# A minibinder against a Ruminococcus leucine-rich repeat protein

## The starting design and how it sits

The starting design is a 77-residue minibinder that lies against a leucine-rich repeat domain-containing protein from Ruminococcus, touching it through a loop, two strands and a helix.

Target sequence: MSNNSDFQIKDGVLIKYTGTGKKAVLPDGVTSIGGYAFYDCKSLTSITIPDSVTRIEEDAFCWCTSLTSITIPNSVTRIGDWAFEGCTNLTNITIPDSVTKIGDSTFSYCTSLTSITIPNSVTSIGCDAFYECPASRFRTA

Starting design: QYRLLGYDFVIEPPVPINQVYNAWQARAVNKKGEEVHSIVLFPKDENPTLDQVFEKMLEPVAEYLKKRERHRRLHHQ

Backbone model:
């Protein structure tokens, strides 16, 4: 178990990450990464998310400009609006098959994200979800 | 040719996005021809007309622009 000093957690919800390091390991028992939890965490390069997490809420990783990759657990069913906006160094991400909706601006300004696979489970993509994102050029026939 | 809420939209030909759906992309452009918004739609109709695609954009775009303005105010730069 990691020390909780960098994590403000209430009732399983990560409210805020207050650390300044490059790596974060979320403690077991977190079920939701709350809105803005890692907002503007510009030093963060990687995060370990436990399989107990089912929700990543709005703006959760907004402006995590040093985040290069992230593994979204297959337990996650919801990724909120703006969740990865401004992750300018994010090069890849896998959307779990449990996700049915990609929200508004979710990957807006992910300027290093060159490809993304949209799982068959996704039936809705929000406005500006891939704005300024190289992956927005889906394959043409 | 398609105008909505002060933006001109260019609707592009559909492309396969996964094994189930084709995606229709619409891009809002300014007077210089620069993209300022992008929209992805999954119309389930087999061969929708461009007018039908554009009509499906009306409510989502309007709701998004209101939400975006609120979001910009909360995260003022």
């Amino acid at each position: 178990m990691s020390n909780n000093s960098d994590f403000q957690i209430k009732d399983g919800v990560l409210i805020k990450y207050t650390g300044t390091g490059k790596k974060a390991v979320l403690p077991d028992g977190v079920t939701s990464i709350g809105g803005y939890a890692f907002y503007d965490c510009k030093s963060l390069t990687s995060i370990t998310i436990p399989d107990s997490v089912t929700r990543i809420e709005e703006d959760a990783f907004c402006w995590c400009t040093s985040l290069t990759s992230i593994t979204i657990p297959n337990s996650v069913t919801r990724i909120g609006d703006w969740a990865f906006e401004g992750c300018t160094n994010l090069t890849n991400i896998t959307i779990p098959d449990s996700v049915t909706k990609i929200g508004d601006s979710t990957f807006s300004y992910c300027t290093s994200l060159t490809s993304i696979t949209i799982p068959n489970s996704v039936t809705s993509i929000g406005c500006d979800a891939f704005y300024e994102c190289p992956a927005s050029r889906f394959r043409t026939a | 040719q398609y105008r909505l809420l002060g933006y001109d939209f260019v609707i592009e030909p559909p492309v396969p996005i996964n094994q189930v759906y084709n995606a229709w992309q619409a891009r809002a452009v300014n007077k210089k021809g620069e993209e300022v918004h992008s929209i992805v739609l999954f119309p389930k109709d087999e061969n929708p007309t461009l007018d039908q695609v554009f009509e499906k954009m009306l409510e989502p775009v309007a709701e998004y622009l209101k939400k975006r303005e609120r979001h910009r105010r909360l995260h003022h730069q």

All structures and effects on binding described here come from computation, and none is an experimental measurement.

The binder's loop from V15 to V20 rests against target I118 to N120, F138 and R139. On strand 3, binder Y21 meets target T123 and binder Q25 meets target F138. Strand 4, from binder E35 to F42, follows the target from Y131 back to V122, with a backbone hydrogen bond between binder S38 and target D128. The helix presents binder Y64, K67, H71 and H75 to a target surface rich in aspartates and aromatic rings.

Each step makes one or two swaps in the best design so far and is compared with that design.

## The loop and strand 3

Step 1 combines I17->L with Q25->E, and predicted binding is reduced. Binder I17 normally sits against target I118 and F138, and binder Q25 also leans on F138. Neither replacement keeps a lasting contact, and binder N18 loses its hold on target P119. Leucine's different branching may fit poorly, or glutamate's charge may be unwelcome beside a nonpolar ring, but the pair cannot be separated. Both are dropped.

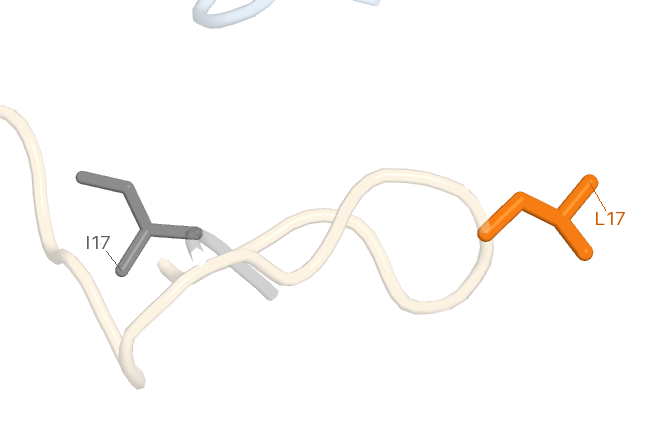
I17->L with the old binder laid onto the new pose, the old side chain gray and the new one orange; target residues, blue in these close-ups, are too distant to be drawn here. In every panel, a dashed line is a polar contact in that particular model; the description keeps to bonds found in a majority of the models.

In step 2, N18->H and R68->M together lower predicted affinity. Binder N18 hydrogen-bonds to the backbone of target P119 and rests against P119 and N120, whereas histidine lies against target T140. Binder Q19 and V20 also let go of target N120, suggesting that asparagine helps seat the loop. On the helix, methionine only grazes target W82 and D128, as arginine does. Neither swap is kept.

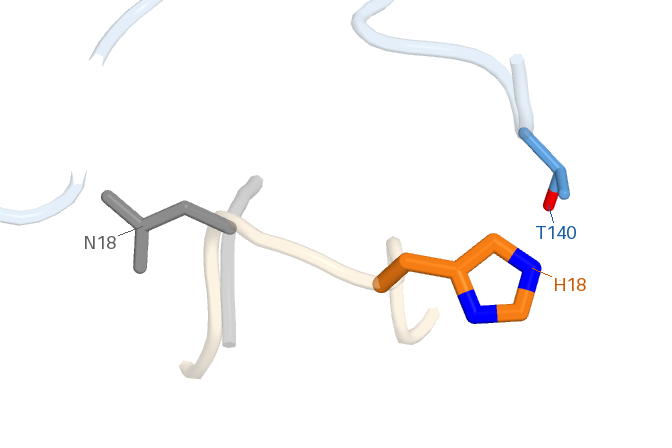
N18->H near target T140, with the old binder laid onto the new pose.

Step 3 tries N18->Q with Y21->T, and predicted affinity falls. Glutamine keeps the amide but adds a carbon, and it merely brushes target T117, I118 and R139 to A141. The loop again leaves target N120. Threonine, much smaller than tyrosine, has no persistent contact with target T123. Either loss could matter, and the starting design stays.

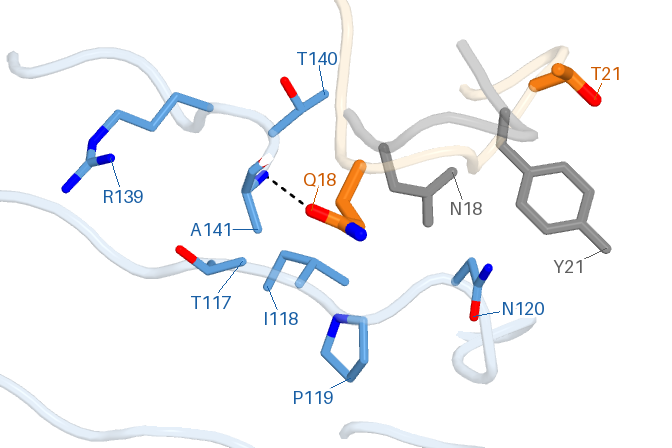
N18->Q and Y21->T, shown with target T117 to N120 and R139 to A141.

## Strand 4 and the helical end

Step 4 makes the single swap F42->Y, which reduces predicted binding. Binder F42 covers target V122, T123 and I125. Tyrosine keeps I125 but trades the others for S124. The added hydroxyl plausibly displaces the ring from a patch that suits a nonpolar side chain, and the swap is discarded.

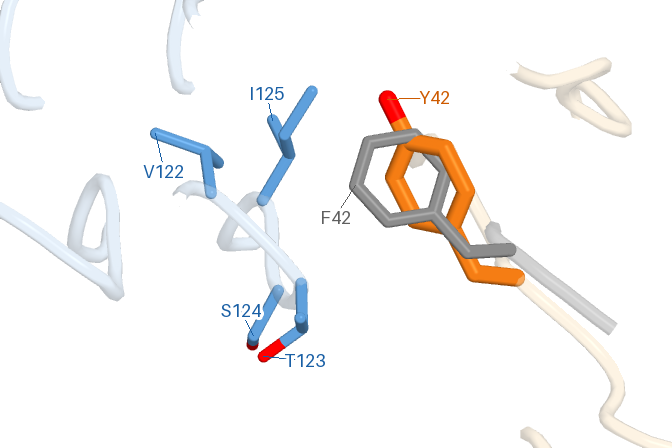
F42->Y beside target V122, T123, S124 and I125.

With Y64->F in step 5, predicted affinity falls. The ring still lies against target D104, C127 and D128, but the hydrogen bonds to target S105 and D128 disappear, along with some contacts of the binder's loop and E35. Since only a hydroxyl is removed, that group appears to matter at this polar site. Tyrosine is retained.

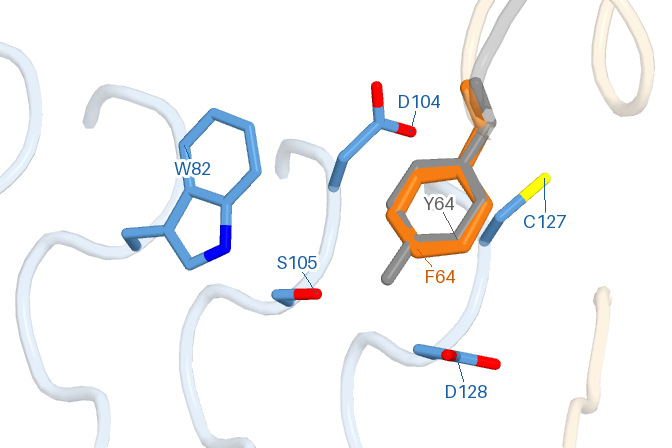
Y64->F among target W82, D104, S105, C127 and D128.

Predicted binding is reduced by H37->Y in step 6. Binder H37 rests against target D128 and hydrogen-bonds to it, while the larger tyrosine makes only glancing contact. The backbone of binder E35 also loses its bond to target Y131. A new salt bridge from binder R68 to target D128 apparently does not compensate, so histidine stays.

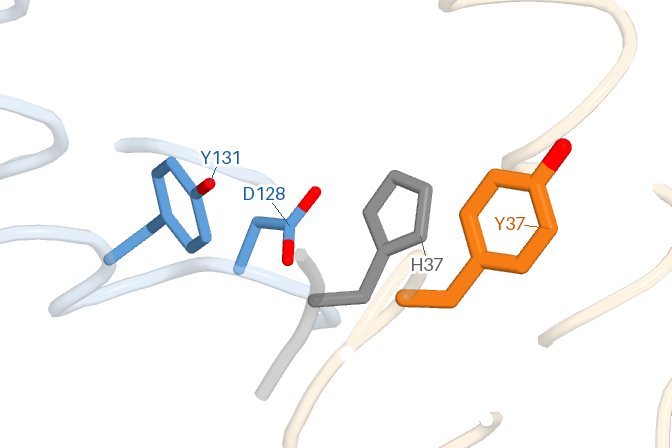
H37->Y with target D128 and Y131.

Step 7, Q77->N, leaves predicted binding essentially unchanged. The binder's terminal glutamine only skims target W63, and the shorter asparagine has no regular partner. Contacts from binder V15 to target R139 and from binder H75's hydrogen bond to target Y39 lapse without evident cost. The terminus seems peripheral, and the swap is not adopted.

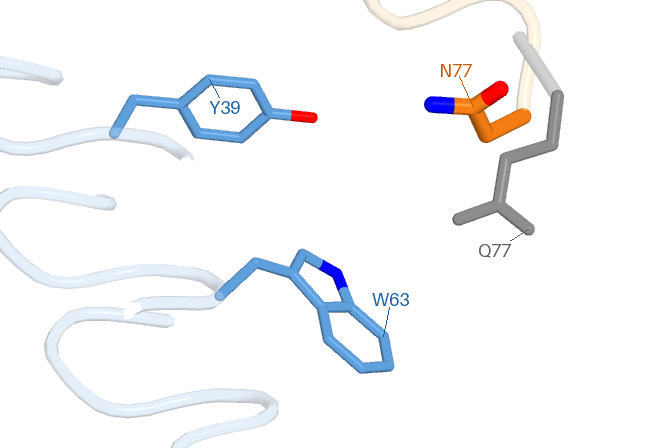
Q77->N near target Y39 and W63.

## Loop, strand and helix contacts

Step 8 pairs N18->H with R68->Y, and predicted affinity falls. Histidine again abandons target P119 and N120, this time for R137 and R139, and binder Q19 and V20 lose target N120. Tyrosine at 68 only brushes target W82. The binder shifts, bringing its Y64 against target W82. Although every replacement of N18 so far loosens the loop, each comes with another swap, so its own cost is uncertain. The pair is dropped.

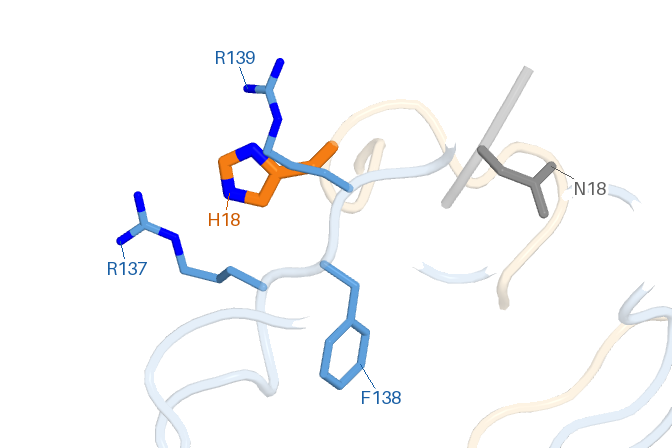
N18->H by target R137, F138 and R139, with the old binder laid onto the new pose.

In step 9, I17->R with V40->Q makes predicted affinity fall sharply. No reliable bound arrangement emerges, so the new contacts cannot be described. The original residues both touch target F138, with binder I17 also meeting target I118 and binder V40 meeting target I125. Placing charged and polar groups on this hydrophobic patch is a likely cause, and neither swap is kept.

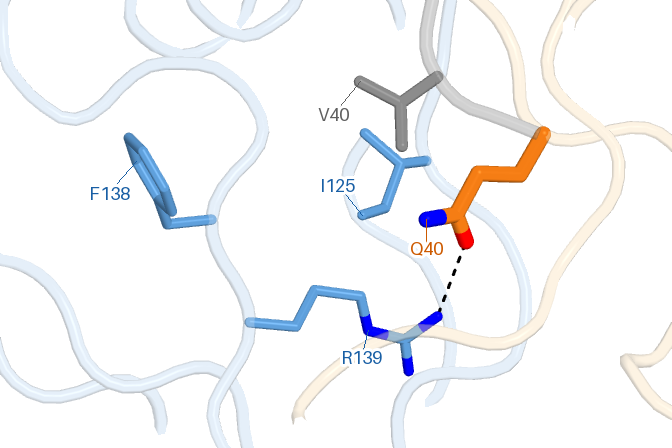
V40->Q with target I125, F138 and R139.

Step 10 introduces E35->V and Y64->R, and predicted binding is greatly reduced. Here too the binder's placement is uncertain. The swaps remove binder E35, which contacts target Y131, and binder Y64, which supplies both a flat ring and hydrogen bonds. Arginine might seem suited to target D104 and D128, but it may be unable to replace that combination. The share due to valine is unknown, and both are discarded.

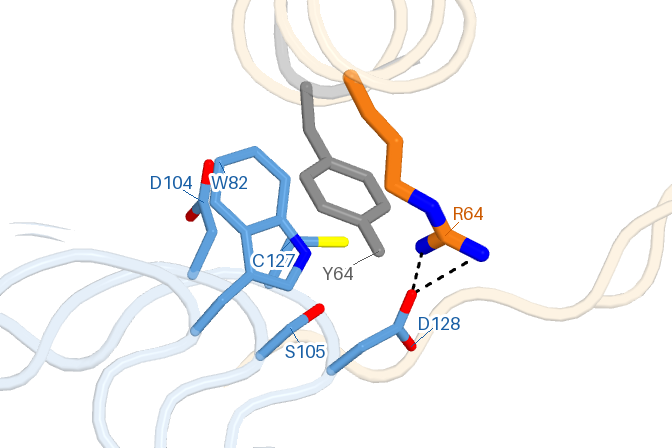
Y64->R with target W82, D104, S105, C127 and D128.

Predicted affinity falls in step 11, which joins I17->S to H75->R. Serine keeps none of isoleucine's hold on target I118 and F138, and binder N18 leaves target P119 and N120 as the pose shifts. Arginine gives up histidine's hydrogen bonds to target Y36 and Y39, still rests against Y39, and forms salt bridges with target D59 and E85. Any benefit from those bridges is presumably outweighed by the losses. The starting design remains the best design so far.

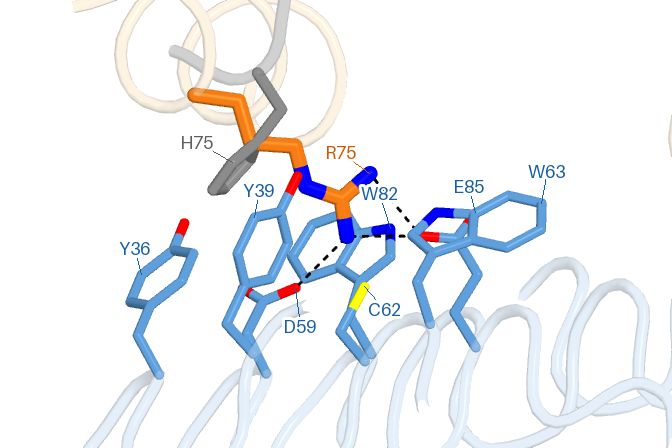
H75->R among target Y36, Y39, D59, W82 and E85.

## The target's V122 to Y131 stretch and nearby acidic residues

Step 12 tests F42->H alone, and predicted binding is reduced. Like tyrosine, histidine lies against target S124 and I125 and loses V122 and T123. Several more distant contacts also lapse. A polar ring again seems a poor match for this patch, and the swap is dropped.

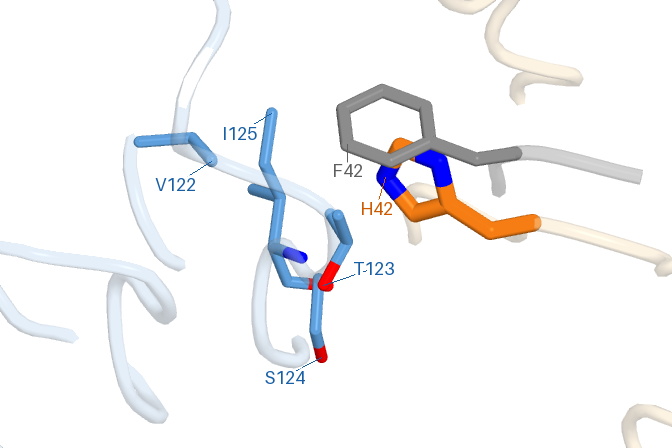
F42->H beside target V122 to I125.

R68->V, in step 13, lowers predicted affinity. Arginine only grazes target W82 and D128, and valine grazes W82 alone, so direct contacts explain little. The binder's loop also loses contact with target P119 and R139. A positive charge near target D128 may help, which would fit the methionine and tyrosine variants too. Arginine stays.

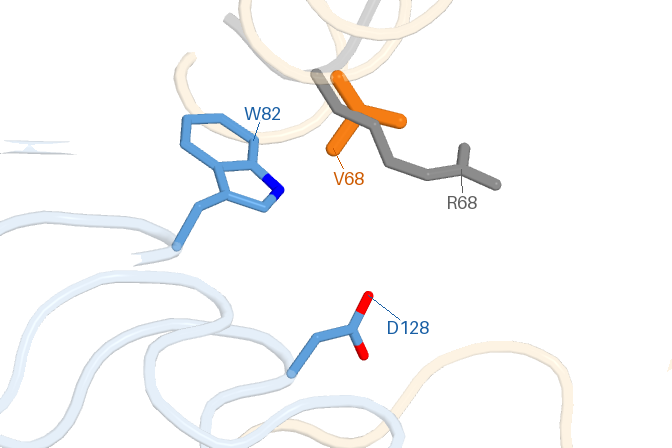
R68->V near target W82 and D128.

Step 14 combines F42->H with Y64->E, and predicted affinity falls steeply. The complex cannot be modelled with confidence. Histidine alone has a milder effect in step 12, which points to an added penalty from glutamate. It removes the ring and would put negative charge next to target D104 and D128, where repulsion is likely. Neither swap is carried forward.

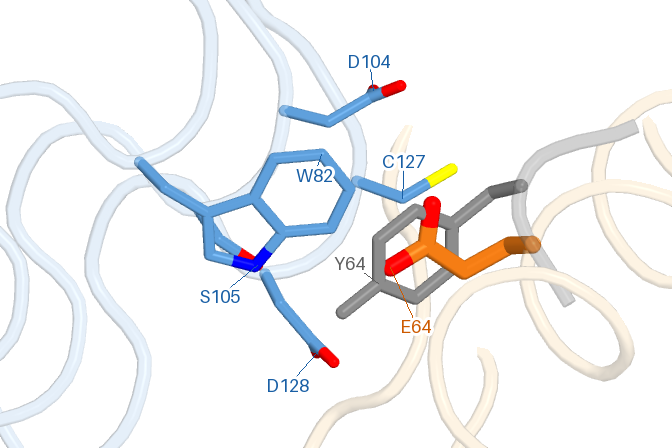
Y64->E with the variant laid onto the earlier design's pose, near target W82, D104, S105, C127 and D128.

With F42->R in step 15, predicted binding is reduced. Arginine hydrogen-bonds to the backbone of target V122 but gives up phenylalanine's close fit against V122, T123 and I125. Binder N18 also detaches from target P119 and N120. The polar bond seems a poor exchange for nonpolar contact, and the swap is discarded.

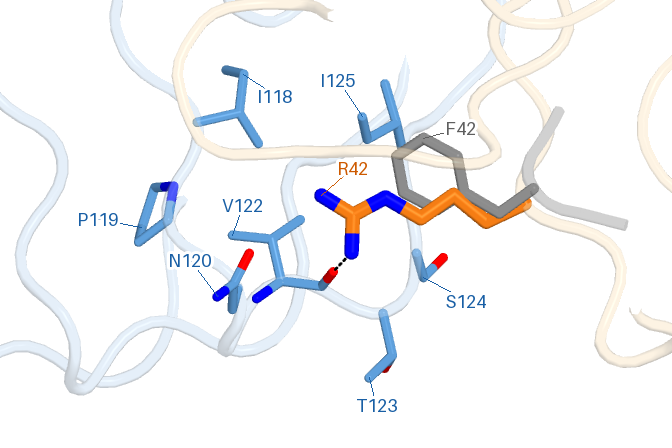
F42->R with target I118 to N120 and V122 to I125.

Step 16 makes the swap F42->M, and predicted binding is greatly improved. Methionine keeps target V122, T123 and I125 and adds S124. It is nonpolar, unlike histidine and arginine, and more flexible than phenylalanine or tyrosine, so it can probably follow this surface more closely. This variant becomes the best design so far.

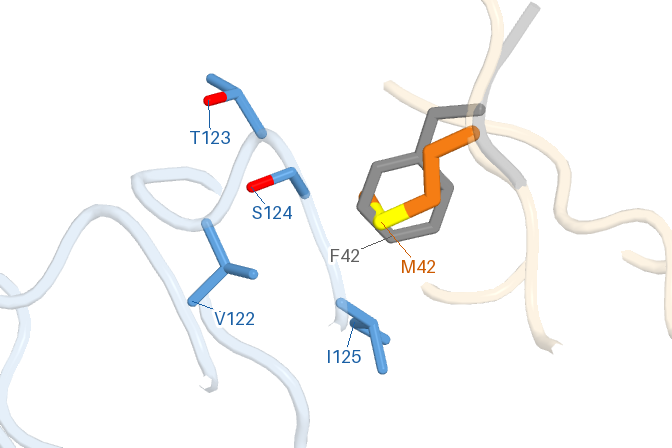
F42->M beside target V122, T123, S124 and I125.

In step 17, S38->L and H71->R are added to the M42 design, and predicted affinity rises. Binder H71 hydrogen-bonds to target D59 and lies against D59 and W82. Arginine keeps W82 and forms salt bridges with target D59 and E85, a natural match for its length and charge.

On strand 4, binder S38 bonds through its backbone to target D128 and touches target Y131, whereas leucine settles against target C127. Binder H37 takes over the backbone bonding to target D128 in place of its earlier contacts there, binder V36 gains target C127, and binder E35 loses its bond to target Y131. The strand appears to slide by one residue. Neither swap can be credited alone, and both are carried forward.

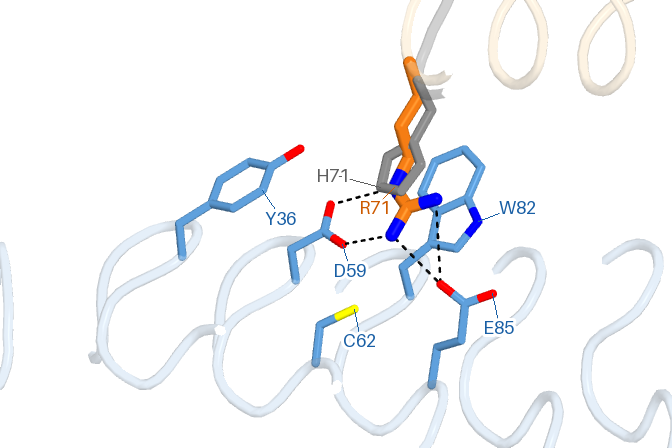
H71->R among target Y36, D59, C62, W82 and E85.

Step 18 applies I39->M to this design, and predicted binding is about the same. Binder I39 now sits against target I125, F130 and F138. Methionine keeps I125 and F138 but misses F130, while binder Q25 loses target S136 and F138 and binder E35 loses target Y131. Why these losses cost so little is unclear, though both side chains are hydrophobic. Isoleucine is retained.

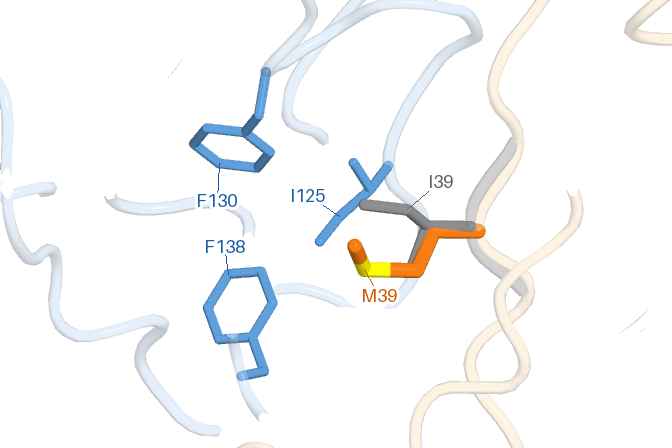
I39->M with target I125, F130 and F138.

## The assembled interface

The best design overall comes from step 17 and carries S38->L, F42->M and H71->R. Its predicted binding is greatly improved over the start, and its interface is modelled with confidence.

Final design: QYRLLGYDFVIEPPVPINQVYNAWQARAVNKKGEEVHLIVLMPKDENPTLDQVFEKMLEPVAEYLKKRERRRRLHHQ

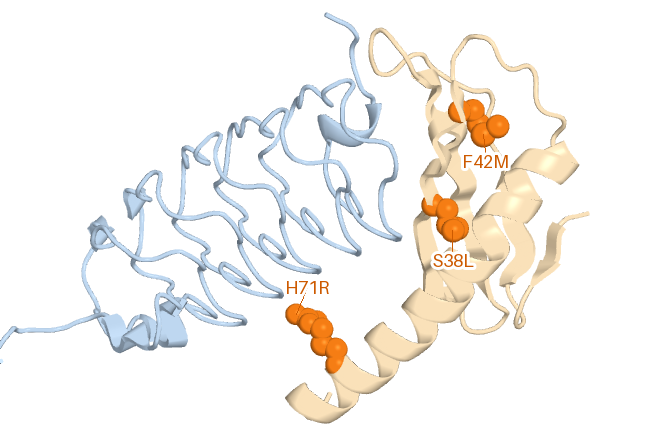
The whole final complex, with the target pale blue, the binder pale orange and the side chains that differ from the start as orange spheres.

Consistent with a slide of strand 4, binder L41 now covers target V122, T123 and I125, and M42 is no longer among the main contacts. Methionine's benefit in step 16 may therefore depend on the earlier arrangement.

## What this target wants

The predictions favor hydrophobic side chains along target V122, I125, C127, F130 and F138, supplied by binder V36, L38, I39 and L41, with backbone pairing to target D128. Position 39 accepts isoleucine or methionine, and methionine does best of the residues tried at 42. In the loop, they favor keeping I17 against target I118 and F138 and the short amide of N18 beside target P119 and N120, though that evidence comes from paired swaps.

On the helix, they favor tyrosine at 64, with both ring and hydroxyl, and positive side chains facing the target's acids: K67 toward D81 and D104, R68 toward D128, and R71 toward D59 and E85. Binder H75 sits against target Y36 and Y39.

The predictions weigh against polar or charged side chains on the hydrophobic patches, tyrosine at 37 or 42, loss of the arginine at 68, and a charged residue at 64, especially an acid beside target D104 and D128.